The target is a bacterial SDR family oxidoreductase.

Target sequence: MIATATEEALKGSTTMIDHAASKAAVITFTKSIAPHLAGRGVRADVVAPGPTWTPLNEADANMPPDGLARIGSESPVGRAAQPEELAPTYVYLASEADSPYTVGEVIAVTGGITDTR

Starting minibinder sequence: SDEELKEMEEAIKALENKELKSQLMEIYRKLRSVIERDSDGFVKEIMEIAKTLASVLSKFGINVEFRMSFNN

This is the structural model for those sequences.
Amino acid sequence: MIATATEEALKGSTTMIDHAASKAAVITFTKSIAPHLAGRGVRADVVAPGPTWTPLNEADANMPPDGLARIGSESPVGRAAQPEELAPTYVYLASEADSPYTVGEVIAVTGGITDTR
Amino acid sequence: SDEELKEMEEAIKALENKELKSQLMEIYRKLRSVIERDSDGFVKEIMEIAKTLASVLSKFGINVEFRMSFNN
């Protein structure tokens, strides 16, 4: 099982605290069940992506006029990730050959964002 | 483990949105019950909880994707 909580979740009417707390809840949910699932032959992990370019960003009516151009501009790499830049992490976690011992882990693919507070 | 469940509860308590907090707390209680029962249906029950968690978070603009990885 691979859990993802994306930056698009920040588009809701919730606060930044609500987004951070919800991400923490997803992470701890996954970690709490990972040992139990492992005993049943199921691996559970989390992907924590940074800002990512998606079609949902284009549909957000609350986006400022130049907001699409600014997605991820304040990240350390200075841009949002493309979806294909996240895909290899998911392939790695789904592959029994590559990740049989990766259980209950968080893999951050953030473009350099290291403080999750 | 009990540590991770406690951390999940603390994360939910930190939420400012009262409706979101209430719905996630209900999910947390169900999760705790499923873990304590440790029944033959554990994987199915966890998948149902995961779907509910994703559905609730989606209503509040938080997108979560759960994928299953099975060992041979």
């Amino acid at each position: 099982m691979i859990a993802t909580a994306t930056e698009e979740a920040l588009k809701g009417s919730t606060t930044m605290i609500d987004h951070a707390a919800s991400k923490a809840a997803v992470i701890t949910f996954t970690k709490s069940i990972a040992p139990h699932l492992a005993g049943r032959g199921v691996r559970a992990d989390v992907v924590a992506p940074g800002p990512t370019w998606t079609p949902l960003n284009e549909a957000d009516a609350n986006m400022p006029p130049d907001g699409l151009a600014r997605i991820g501009s304040e990240s350390p790499v200075g841009r949002a990730a493309q979806p294909e830049e996240l895909a290899p992490t998911y392939v790695y976690l789904a592959s029994e050959a590559d990740s049989p011992y990766t259980v209950g882990e968080v893999i951050a693919v953030t473009g350099g964002i290291t403080d999750t507070r | 483990s009990d540590e991770e469940l406690k951390e999940m509860e603390e994360a939910i308590k930190a939420l400012e949105n009262k409706e979101l907090k209430s719905q996630l707390m209900e999910i947390y209680r169900k999760l705790r019950s499923v873990i304590e029962r440790d029944s033959d249906g554990f994987v199915k029950e966890i998948m149902e909880i995961a779907k509910t968690l994703a559905s609730v978070l989606s209503k509040f603009g938080i997108n979560v994707e759960f994928r299953m990885s099975f060992n041979n």

All structures and outcomes described here are computed predictions rather than measurements.

Mutant L15→R/F60→I/F66→Q alters three hydrophobic binder residues: L15 lies against target D18 and A21, F60 against target T14, and F66 against target M1, A3 and F29. The combination is predicted to be severely damaging, and the starting design remains the template. No reliable binding mode emerges, so there are no new contacts to interpret. Placing charged or polar groups at hydrophobic positions is a plausible cause.

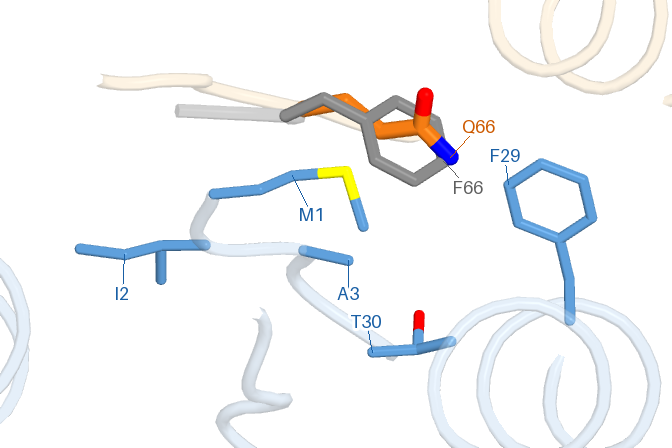
Binder F66→Q near target M1, A3 and F29, with the old side chain gray, the new one orange and target residues blue. In every panel, a dashed line is a polar contact in that particular model; the text counts only contacts that most of the models share.

In E4→H/N71→F, the binder's first-helix E4 contacts target K31 and S32, and its C-terminal N71 contacts target E96. The pair is predicted to be beneficial and enters the template. H4 keeps the same partners, F71 adds target G41, and binder M8 gains a backbone hydrogen bond to target T28. The ring's broader surface may help, but neither mutation is tested alone.

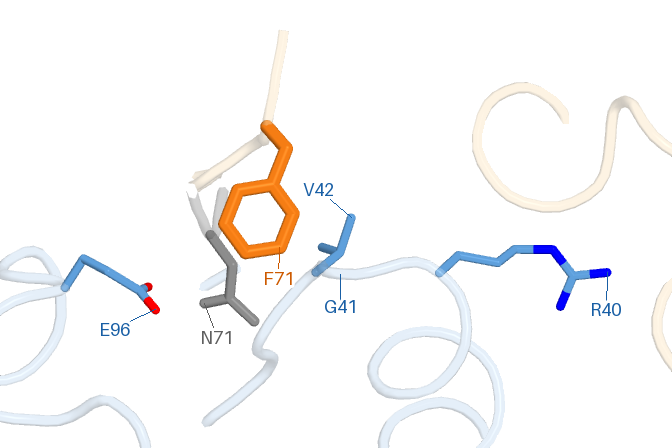
Binder N71→F near target G41 and E96, with the old binder overlaid on the new pose.

L31→K/I62→F changes a second-helix leucine touching target F29 and a loop isoleucine touching target H19 and S22. It is expected to reduce affinity and is discarded. K31 adds target I33 and a hydrogen bond to S32, and F62 adds target T14 and D18. However, binder I46 and F60 lose target L37 and T14, respectively. Charge beside a hydrophobic patch, or displacement of neighbors, may outweigh the additions.

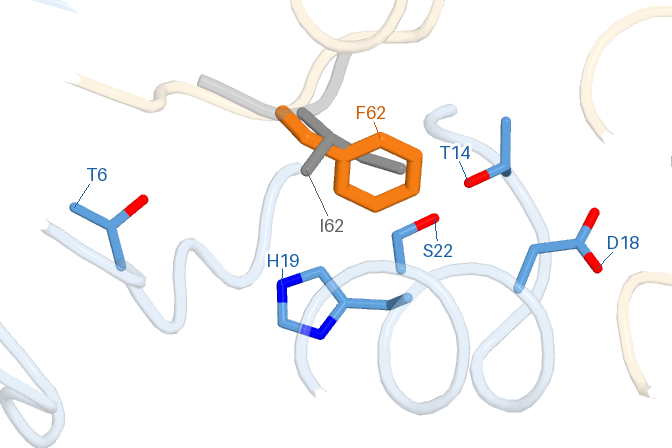
Binder I62→F near target T14, D18, H19 and S22.

Before M8→F/I35→F/S69→Q, binder M8 meets target T28 and F29, I35 grazes target H36, and strand residue S69 sits loosely near target R43 and A94. The mutant is predicted to be neutral, leaving the template unchanged. Both rings cover more of the target helix, and Q69 pairs with the backbone of target R43. Binder L5 loses target S32, but the contacts do not clearly explain the lack of benefit.

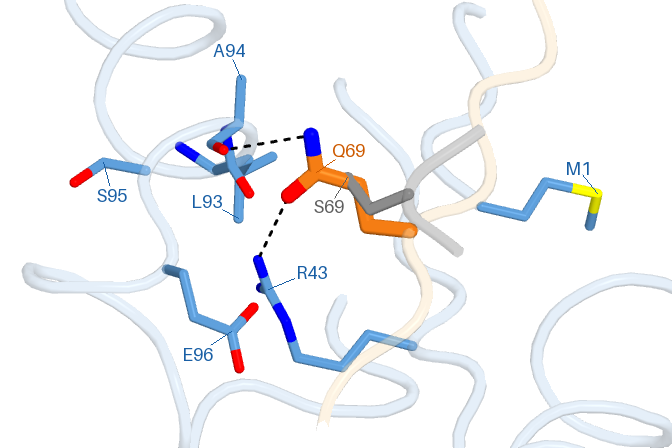
Binder S69→Q near target R43, L93 and A94.

E16→L/R67→H replaces a loop glutamate that hydrogen-bonds to target T15 near the like-charged D18, and a strand arginine that pairs with target M1 and I2 and touches Y90. These mutations are predicted to be tolerated but are not retained. L16 keeps target I17 and the backbone bond to D18, while H67 only brushes target I2. Relief of charge repulsion may offset the lost bonds, or those bonds may matter little.

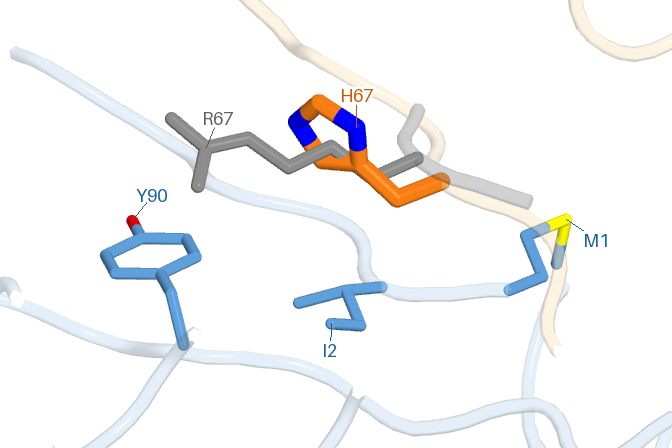
Binder R67→H near target M1, I2 and Y90.

D38→W/A50→Y/F71→Q involves the binder's salt bridge to target R40, a third-helix contact with target F29, and the ring beside target G41 and E96. Affinity is expected to change little, and the template stands. W38 rests against target H36, Y50 stays on target F29, and Q71 shifts to target R43. The salt bridge appears dispensable, at least when new packing accompanies its loss.

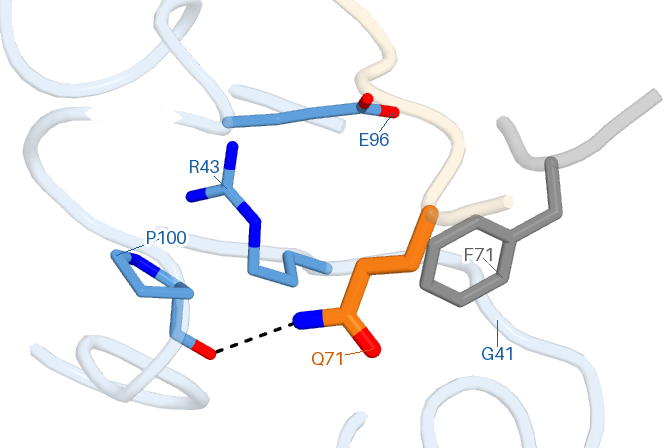
Binder F71→Q near target G41, R43 and E96, with the old binder overlaid on the new pose.

Mutant E16→L/F71→H revisits the glutamate beside target T15, I17 and D18 and the phenylalanine beside target G41 and E96. Its predicted effect is neutral, and it is set aside. L16 gives up both the T15 hydrogen bond and the repulsion from D18, while H71 retains only target E96. Binder position 71 does not seem to require phenylalanine in this template.

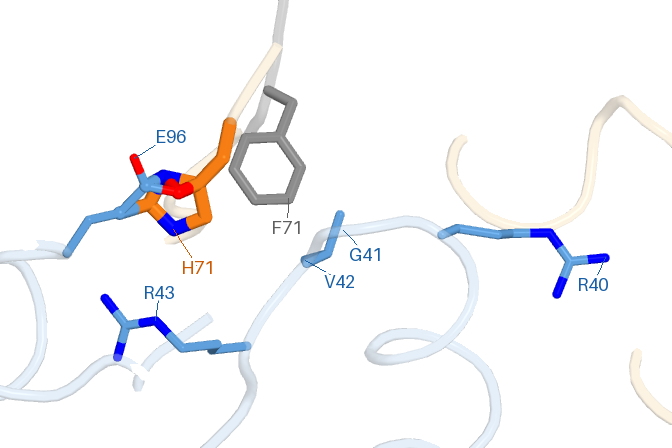
Binder F71→H near target G41, V42 and E96.

L15→M/S69→E exchanges the loop leucine on target D18 and A21 and the serine lightly touching target R43 and its neighbors. The pair is predicted to be tolerated, without replacing the template. M15 contacts target A21 and S22, and E69 forms a backbone bond with target R43. Binder N63 meanwhile loses target T6 and E8, so gains and losses may cancel.

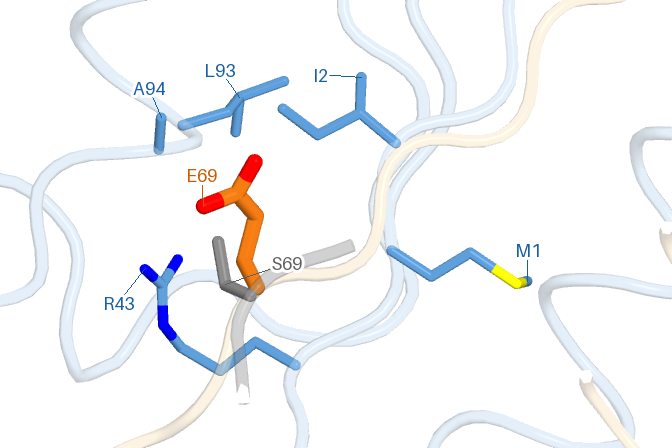
Binder S69→E near target R43, L93 and A94.

L15→M/N63→Q combines the same leucine mutation, beside target D18 and A21, with replacement of a loop asparagine hydrogen-bonded to target T6 and E8. No appreciable affinity change is expected, and neither is kept. M15 again reaches target S22, whereas Q63 makes only glancing contact with target T6. The asparagine's bonds therefore seem to contribute little.

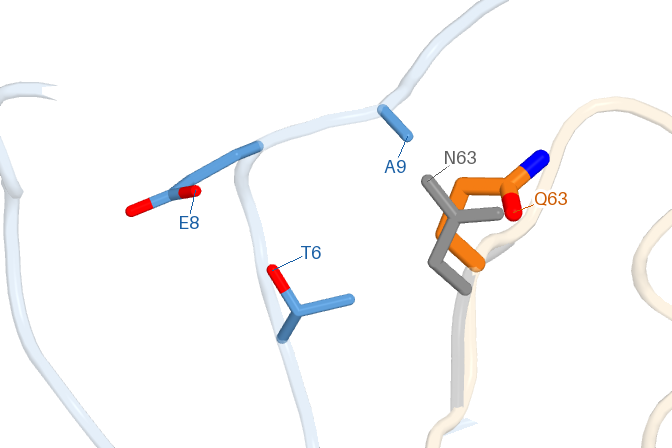
Binder N63→Q near target T6, E8 and A9.

In I12→L/N17→Y/F71→W, binder I12 initially skims target A25, N17 makes a backbone bond to target D18, and F71 touches target G41 and E96. The mutant is predicted to be neutral and is not adopted. L12 remains peripheral, Y17 keeps the backbone bond and adds target T14, and W71 moves onto target V42. Losses elsewhere, including binder I46's contact with target L37, may balance the added aromatic surface.

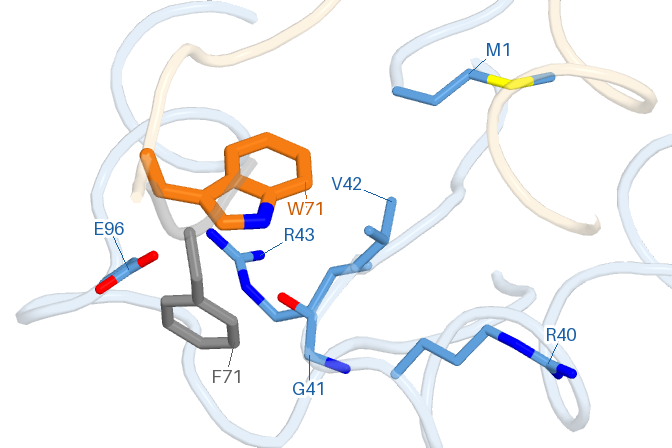
Binder F71→W near target G41, V42 and E96.

M8→F/L31→A/M68→F alters two helical residues touching target F29, with M8 also bonded to target T28, and a strand methionine touching target M1. It is expected to enhance affinity and becomes the template. F8 spans target A25, T28 and F29, while A31 largely withdraws. F68 now lies against target L37, V42 and A44, binder V64 gains target V46, and E65 pairs with the backbone of target V47. Closer engagement of this hydrophobic target strand is a likely reason. No mutation is isolated, however, and F8 earlier appeared in a neutral combination.

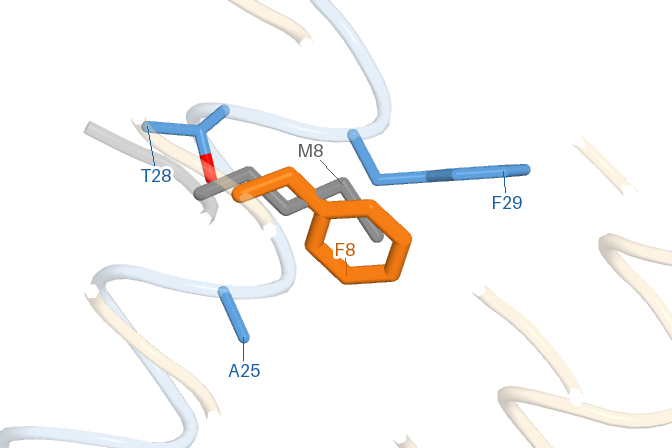
Binder M8→F near target A25, T28 and F29.

F8→M/E65→Q/F71→N changes the ring on target A25, T28 and F29, the glutamate bonded to target V47 and Y90, and the ring now covering target G41 to R43. The result is predicted to be deleterious, so the template is kept. Q65 preserves both bonds, but M8 loses packing against target T28, and N71 retains only target G41. Reduced aromatic coverage is a likelier cause than the removed charge.

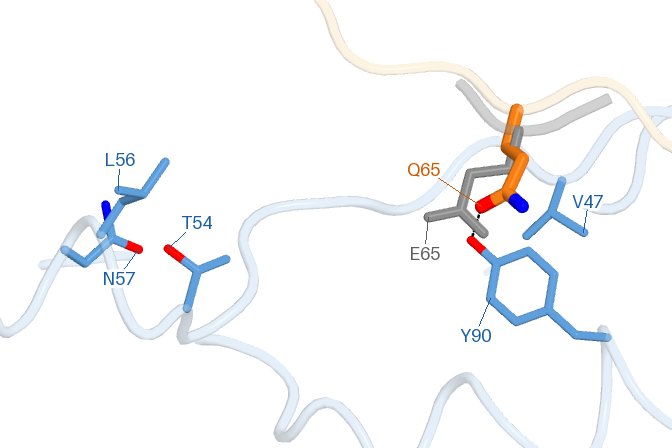
Binder E65→Q near target V47 and Y90.

E65→H/F68→M replaces two binder strand residues, one bonded to target V47 and Y90, the other seated among target L37, V42 and A44. Affinity is expected to fall, and the mutant is dropped. H65 pairs instead with target T4, M68 returns to target M1, and binder V64 and F66 lose target V46. This shift toward the target's N-terminus suggests that the arrangement along target V42 to V47 is the more favorable one.

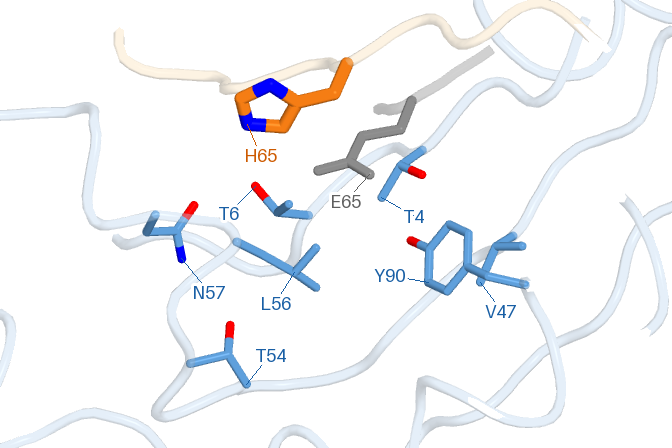
Binder E65→H near target T4, V47 and Y90.

With I35→A/V64→A/E65→Q, the affected contacts are target H36 for I35, target V26 and V46 for V64, and target V47 and Y90 for E65. The set is predicted to be tolerated, and the template stays the same. A35 leaves the interface, A64 keeps only V26, and Q65 loses the hydrogen bond to Y90 but still pairs with V47. Backbone pairing may matter more here than these particular side chains.

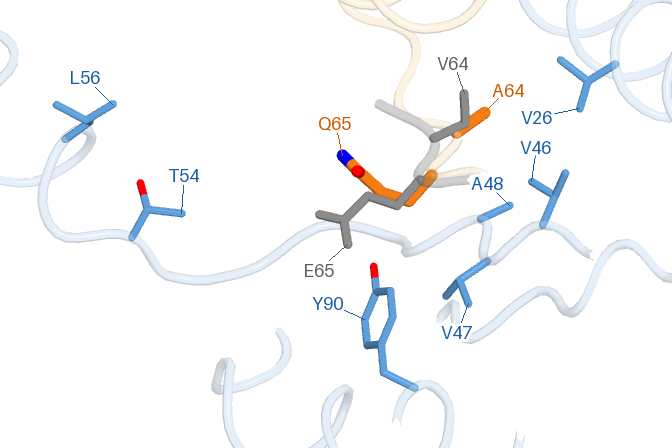
Binder V64→A/E65→Q near target V26, V46, V47 and Y90.

L57→Y/F70→T alters a third-helix leucine in marginal contact with target S22 and V26 and a strand phenylalanine on target V42. It is predicted to be damaging and is not carried forward. Y57 hydrogen-bonds to the backbone of target S22, but T70 has no stable partner. Binder V43 and I46 lose target L37, and the binder strand gains contacts with the target's N-terminus. Either the added bulk or the missing ring could unsettle the hydrophobic packing.

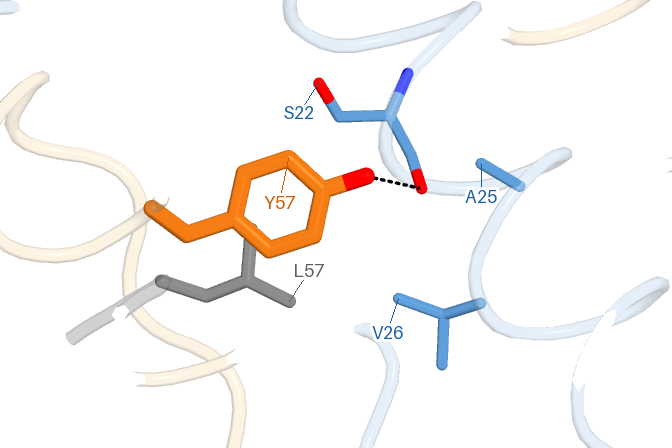
Binder L57→Y near target S22, A25 and V26.

L15→N/S69→Q replaces the leucine against target D18 and A21 and the serine now bonded to the backbones of target R43 and L93. The pair is predicted to be advantageous and joins the template. N15 hydrogen-bonds to target S22, and binder E16 and N17 gain contacts with target T15 and S13, respectively. Q69 keeps the pairing with target R43 and adds A94. A better polar fit of the loop may be responsible, although the two contributions cannot be separated.

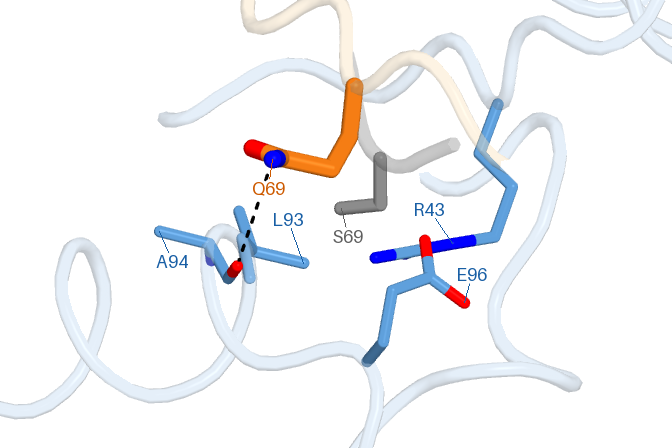
Binder S69→Q near target R43, L93 and A94.

In N17→Y/I62→T, binder N17 starts out hydrogen-bonded to target S13 and D18, and I62 rests on target H19. The mutant is expected to reduce affinity, and the template is unchanged. Both new residues make only faint contact, and binder E16 loses target T15 and I17. Since Y17 was tolerated in an earlier combination, the cost may reflect the subsequently formed bonds to target S13, the smaller polar T62, or both.

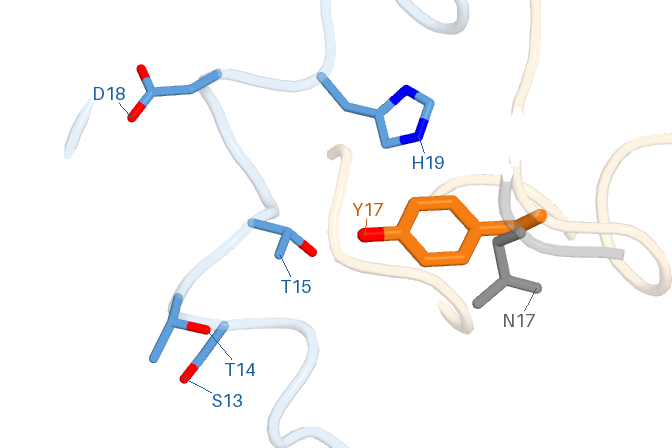
Binder N17→Y near target S13, T15 and D18.

F8→L/F60→H/F70→H substitutes three binder rings, which contact target A25, T28 and F29 (F8), L10 and T14 (F60), and V42 (F70). The overall effect is predicted to be neutral, and none is retained. L8 and H70 preserve their packing partners, while H60 only grazes target T14. New backbone bonds from binder H4 and L5 to target S32 may compensate for weaker contacts around target T14 and T15.

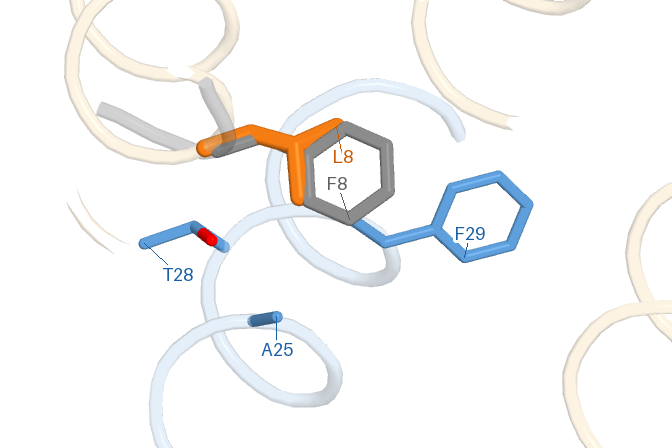
Binder F8→L near target A25, T28 and F29.

The best design carries E4→H/M8→F/L15→N/L31→A/M68→F/S69→Q/N71→F. It is predicted to be a large improvement over the start, with a confidently modelled interface.

Final sequence: SDEHLKEFEEAIKANENKELKSQLMEIYRKARSVIERDSDGFVKEIMEIAKTLASVLSKFGINVEFRFQFFN

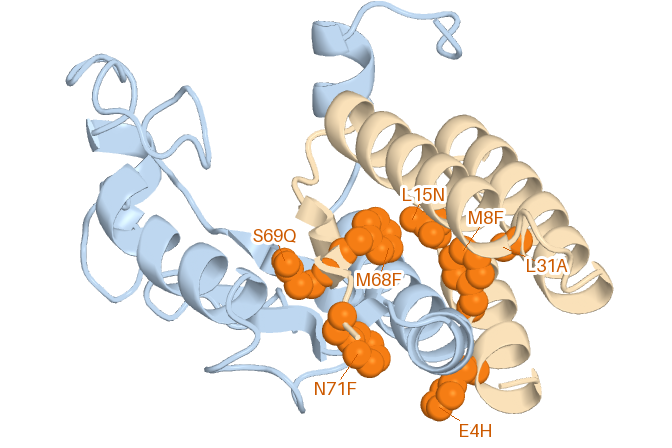
The final complex, with the target pale blue, the binder pale orange and side chains that differ from the start as orange spheres.

For this target, the predictions favor a binder strand whose backbone, at positions 65, 67, 69 and 71, pairs with target V47, D45, R43 and G41. The intervening binder F66, F68 and F70 supply large nonpolar surfaces for target F29, L37, V42, A44 and V46. The target helix favors hydrophobic cover from binder positions 8, 42, 43, 46, 49, 50 and 53, especially around target F29 and L37. Binder loop positions 15 to 17 suit polar residues that hydrogen-bond to target S13, T15, D18 and S22, with I62 covering target H19 nearby. Binder positions 12, 35, 38 and 63 appear permissive.

Although mutations are tested only in combination, the predictions argue against polar replacements at binder positions 62 and 66, lysine at 31, tyrosine at 57 together with threonine at 70, and changes that draw the binder strand back toward the target's N-terminus. Extra contacts appear to offer little when they displace existing packing.